The target is ThiS, a small sulfur carrier protein, from an unclassified Polaribacter. Its binding site combines hydrophobic strand residues with polar loops and a short, charged helical stretch.

Target: MMTIKVNNETQDISKNTTLQELVDFLKVKTNGIAIAINSNVVKRTDWSSKTLQQEDVVLIIKSTQGG

Starting antibody Fv: VH: QVQLQQSGAELMNPGASVKISCKSTGYNFDSYLIEWVKQRPGHGLEWMGEILPAVGATNHNEKFKGKAIFTADASSNTAYMELSSLTSEDSAVYYCARTGNFDNYSLPYWGQGTLVTVSA VL: DVLMTQTPLSLPVSLGDQASISCRSSQTLLSSEGINALEWYLQKPGQSPKLLIYKGSDRYSGVPDRVSGSGSGTDFTLKISRVEAEDLGVYYCFQDFTTTSTFGGGTKLEIK

Numbering is sequential along each chain. Binder residues are marked VH or VL, and unmarked residues belong to the target. All structures and binding effects are computed rather than measured, and may be mistaken.

## Design 1

The changes are VH L33S, VH F102V and VL E33T. VH L33 rests on V41, VH F102 covers G32, I33, A34 and S63, and VL E33 grazes R44. Predicted affinity, compared with the starting design's, is far lower. No reliable pose emerges, but losing the hydrophobic cover on V41 may contribute.

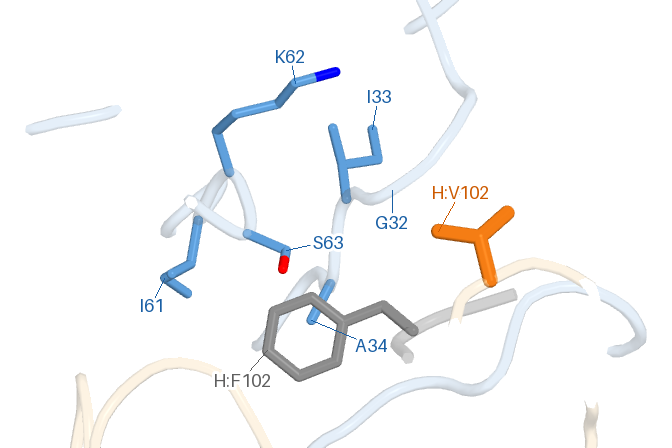
VH F102V, overlaid on the earlier pose near G32, I33 and A34, with the old side chain gray, the new orange and target residues blue. In every panel, a dashed line is a polar contact in that particular model; some don't hold up in repeat predictions, and the text doesn't count them.

## Design 2

Next come VH L52M, VH N59I and VL T99G. Both original VH residues touch V41, with VH N59 hydrogen-bonding to its backbone, while VL T99 bonds to D46. With these changes, the modelled complex seems much more loosely bound. Its geometry is uncertain, though isoleucine's inability to make the side-chain hydrogen bond could matter.

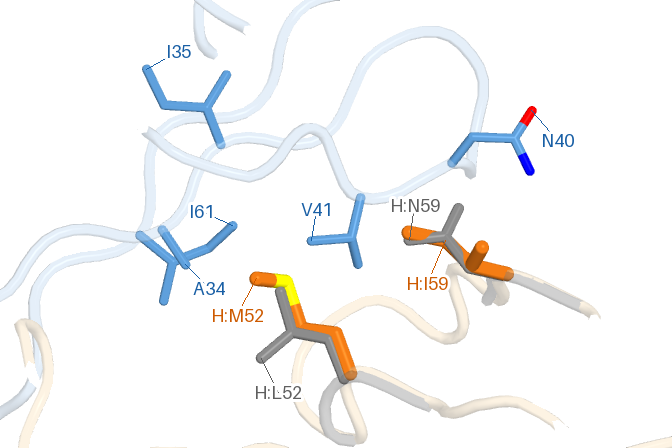
VH L52M and VH N59I near V41, overlaid on the earlier pose.

## Design 3

VH S31L is paired with VH V55I. The serine touches S63 and hydrogen-bonds to T64, and the valine sits against L59 and I61. After both changes, the binder is expected to lose affinity. The new contacts are unclear. Isoleucine may crowd the strand, or the serine's bonds may go uncompensated.

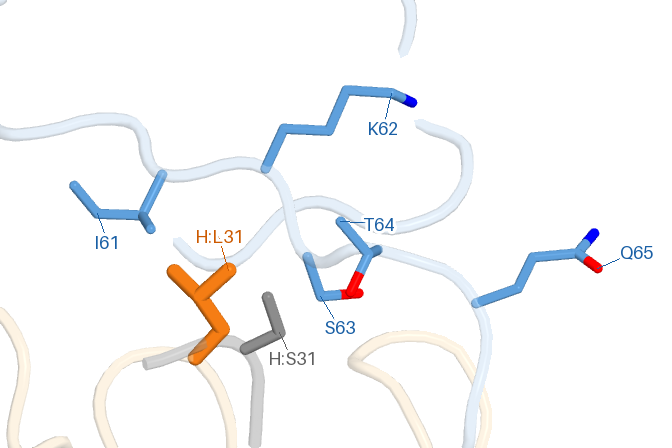
VH S31L near S63 and T64.

## Design 4

This design combines VH L33I, VH D103E and VL T98M. VH L33 touches V41, and VL T98 skims K43, T45 and D46. VH D103 touches N31, bonds to the G32 backbone and forms a salt bridge with R44. With the running best as the baseline, the combination lowers predicted affinity. No dependable structure results, but even conservative changes in branching or length could disturb a close fit.

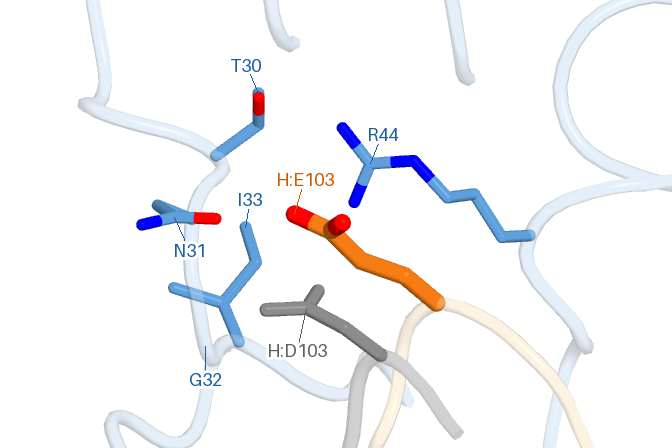
VH D103E near N31, G32 and R44.

## Design 5

The changes are VL S32G and VL D96H. The serine has no steady target contact, and the aspartate only brushes K43. The variant's predicted affinity is about the same, so the starting design remains the running best. Glycine makes no lasting contact, and histidine brushes K43 and T45, suggesting that both positions are peripheral here.

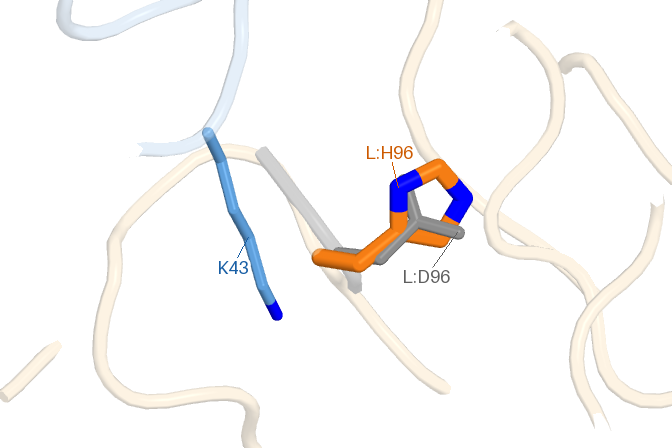
VL D96H near K43.

## Design 6

VH E35L, VH D103T and VL F97L come together. VH E35 grazes K43, VH D103 engages N31, G32 and R44, and VL F97 meets T45 through packing and a backbone hydrogen bond. With these changes, the computed complex seems far more loosely bound. Its pose is unresolved, but removing two negative charges near K43 and R44 is a plausible cause.

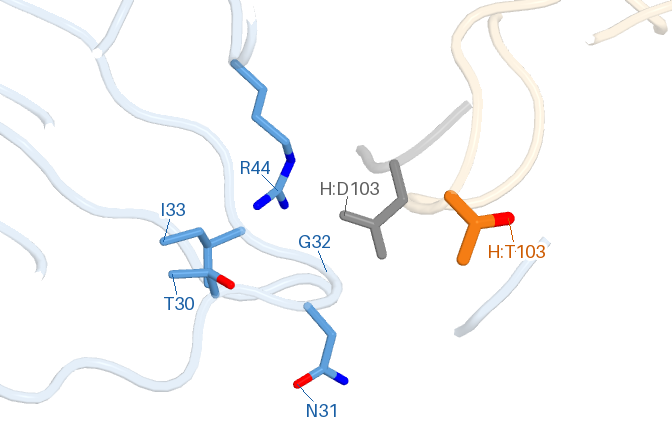
VH D103T near N31, G32 and R44, overlaid on the earlier pose.

## Design 7

VH E50Y accompanies VH T58K. The glutamate forms a salt bridge with K43, and the threonine's backbone bonds to S39 and N40. Afterward, the binder shows a large predicted loss in affinity. The contacts cannot be placed reliably. Trading a charge partner of K43 for a bulky neutral ring probably hurts, and the added positive charge may too.

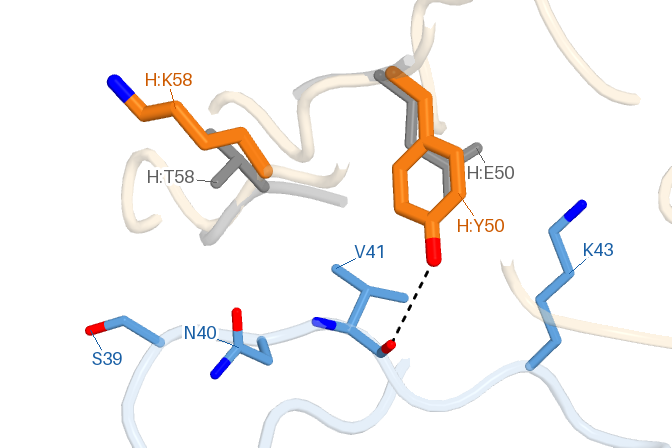
VH E50Y and VH T58K near S39, N40 and K43.

## Design 8

The changes are VH A57M and VH N101Y. The alanine lies against S39 and N40, while the asparagine has no persistent target contact. Relative to the running best, the pair sharply lowers predicted affinity. No clear pose emerges. Methionine may be too large for this spot, or tyrosine may reshape CDR-H3.

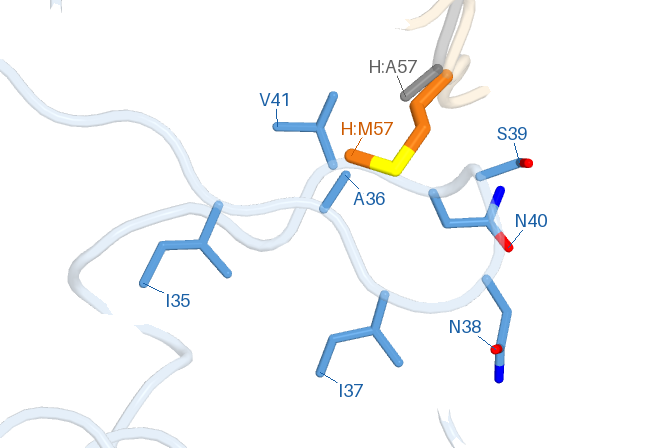
VH A57M near S39 and N40, overlaid on the earlier pose.

## Design 9

VH A57T and VH N101S revisit the alanine beside S39 and N40 and the noncontacting asparagine. Computed affinity, compared with that of the running best, is far lower. The structure is again uncertain. Perhaps even threonine is too bulky, or the asparagine supports its own loop.

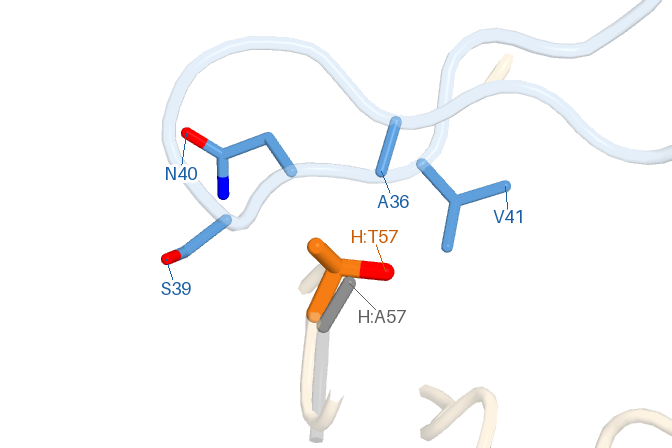
VH A57T near S39 and N40, overlaid on the earlier pose.

## Design 10

VH T58Q comes with VH N101A. Only the threonine steadily engages the target, bonding to S39 and N40 through its backbone. With these changes, the modelled complex seems more loosely bound. There is no trustworthy pose, and the old contacts do not explain the loss, since glutamine could make the same backbone bonds.

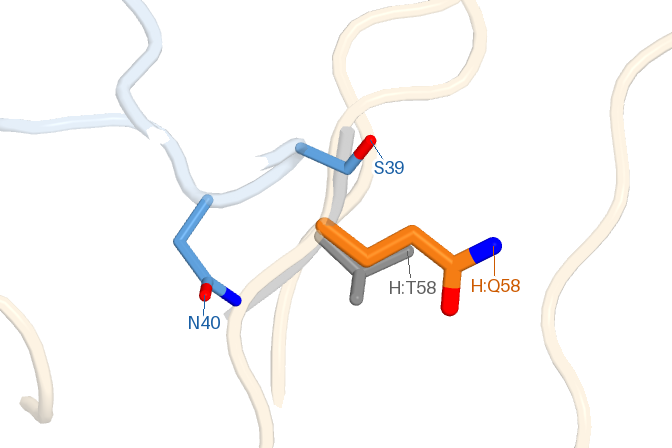
VH T58Q near S39 and N40.

## Design 11

The changes are VH Y105F and VL T99L. The tyrosine leans on K43, and the threonine hydrogen-bonds to D46. After them, the binder is expected to lose much affinity. The new contacts are unknown, but each change removes a hydroxyl, which may suit this charged patch poorly.

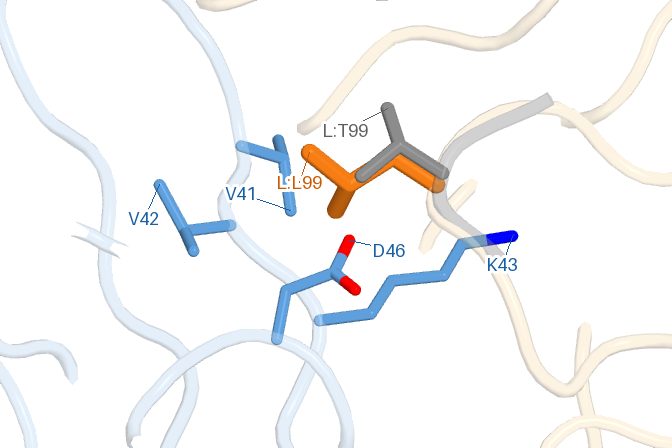
VL T99L near K43 and D46, overlaid on the earlier pose.

## Design 12

This design combines VH F29D, VH S31L and VH F102V. VH F29 has no steady target contact, VH S31 engages S63 and T64, and VH F102 covers G32, I33, A34 and S63. Against the running best, the combination raises predicted affinity, and it is carried forward.

VH D29 now hydrogen-bonds to S63, and VH L31 nestles among I33, A34, I61, K62 and S63. VH V102 keeps G32, I33 and A34, while VH D30 replaces VH N28 in bonding to T64. CDR-H1 appears to resettle, with leucine perhaps using room left by the smaller valine. Both substitutions appeared in losing designs, so their value probably depends on the accompanying changes.

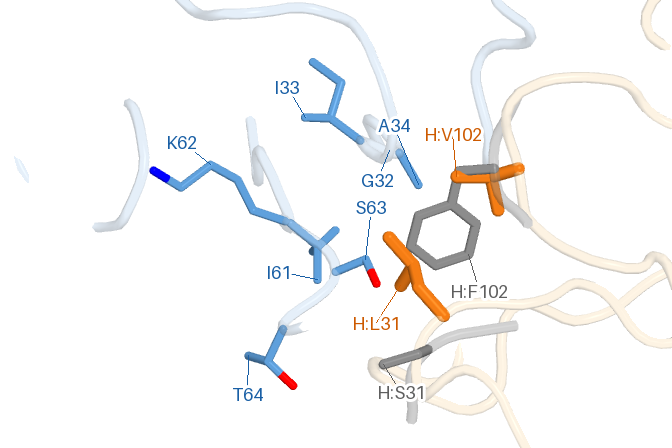
VH F102V and VH S31L near I33, A34, I61 and S63.

## Design 13

Next are VH L31D, VL D96H and VL T99S. The leucine occupies the patch around I33, A34 and I61, VL D96 brushes K43 and T45, and VL T99 bonds to D46. The variant's predicted affinity is far lower than the running best's. Although no reliable pose emerges, placing a charge against the hydrophobic patch is the likeliest cause.

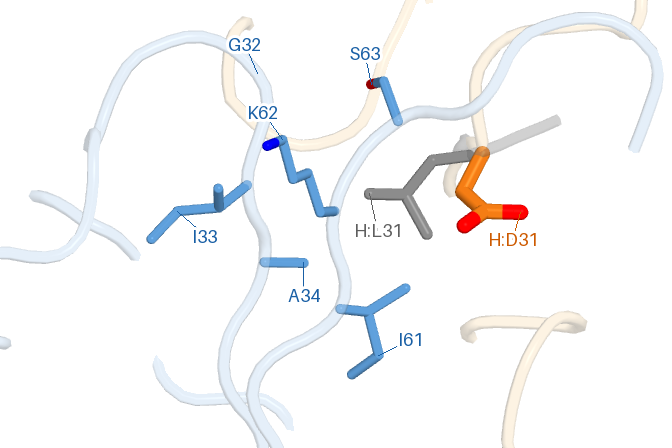
VH L31D near I33, A34 and I61.

## Design 14

VL F97S is paired with VL T98N. The phenylalanine rests on T45 and bonds to it through its backbone, while the threonine grazes K43 and D46. With these changes, the modelled complex seems more tightly bound, and this becomes the running best.

VL S97 keeps the backbone bond, and VL N98 remains marginal. VL S31 now touches T45, while VH N59 loses its packing against V41. Removing the ring may let CDR-L1 approach the helix, though neither change is tested alone.

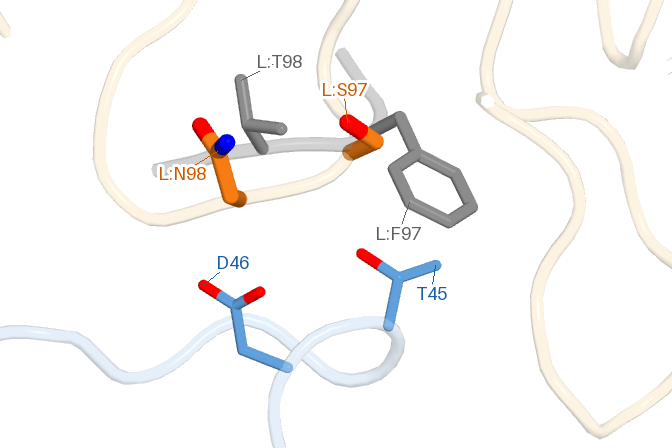
VL F97S and VL T98N near T45 and D46.

## Design 15

The changes are VH T99I and VL T99S. VH T99 has no steady target contact, and VL T99 by now only skims V41 and D46. After both, the binder shows a predicted gain in affinity, and they are kept. VH I99 still makes no steady contact, and VL S99 merely brushes D46, so the contacts do not explain the gain. Better packing within the antibody is one possibility.

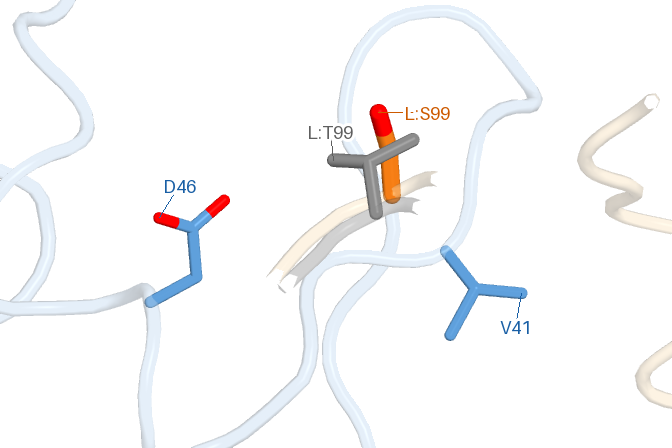
VL T99S near V41 and D46.

## What the target wants

Design 15 is the overall best, with predicted binding far better than the start's. It carries VH F29D, VH S31L, VH T99I, VH F102V, VL F97S, VL T98N and VL T99S.

Final sequences: VH: QVQLQQSGAELMNPGASVKISCKSTGYNDDLYLIEWVKQRPGHGLEWMGEILPAVGATNHNEKFKGKAIFTADASSNTAYMELSSLTSEDSAVYYCARIGNVDNYSLPYWGQGTLVTVSA VL: DVLMTQTPLSLPVSLGDQASISCRSSQTLLSSEGINALEWYLQKPGQSPKLLIYKGSDRYSGVPDRVSGSGSGTDFTLKISRVEAEDLGVYYCFQDSNSTSTFGGGTKLEIK

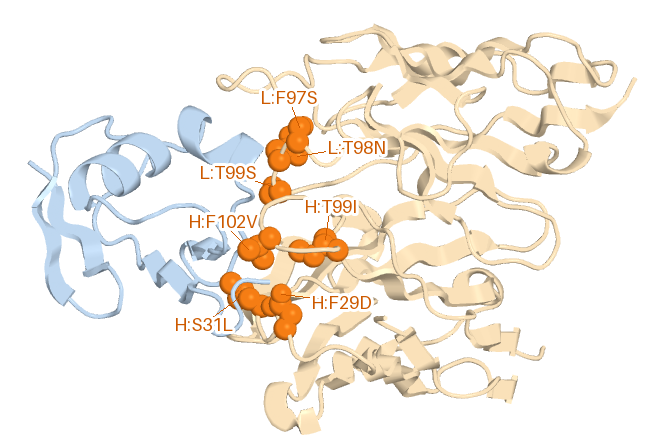
The whole final complex, with the target pale blue, the binder pale orange and side chains that differ from the start as orange spheres.

The predictions favor aliphatic side chains over the hydrophobic surface: VH L31 and VH V102 around I33, VH L33 and VH L52 on V41, and VH V55 on L59 and I61. Beside this patch, VH D29 and VH D30 supply hydrogen bonds to the loop holding S63 and T64.

They also favor acidic partners for the basic residues, VH E50 for K43 and VL E33 for R44, with VH Y105 lying against both target side chains. Polar VH N59 and VH D103 bond to the target's backbone, while VH T58 and VL S97 use their own backbones. Small residues appear to suit VH 57, VL 97 and VL 99.

The models argue against charge on the hydrophobic patch, bulk beside S39, and removing acidic or hydroxyl groups around K43, R44 and D46. Keeping VH N101 also seems prudent, since every design replacing it fares worse. Because changes always come in groups, each of these preferences remains an inference.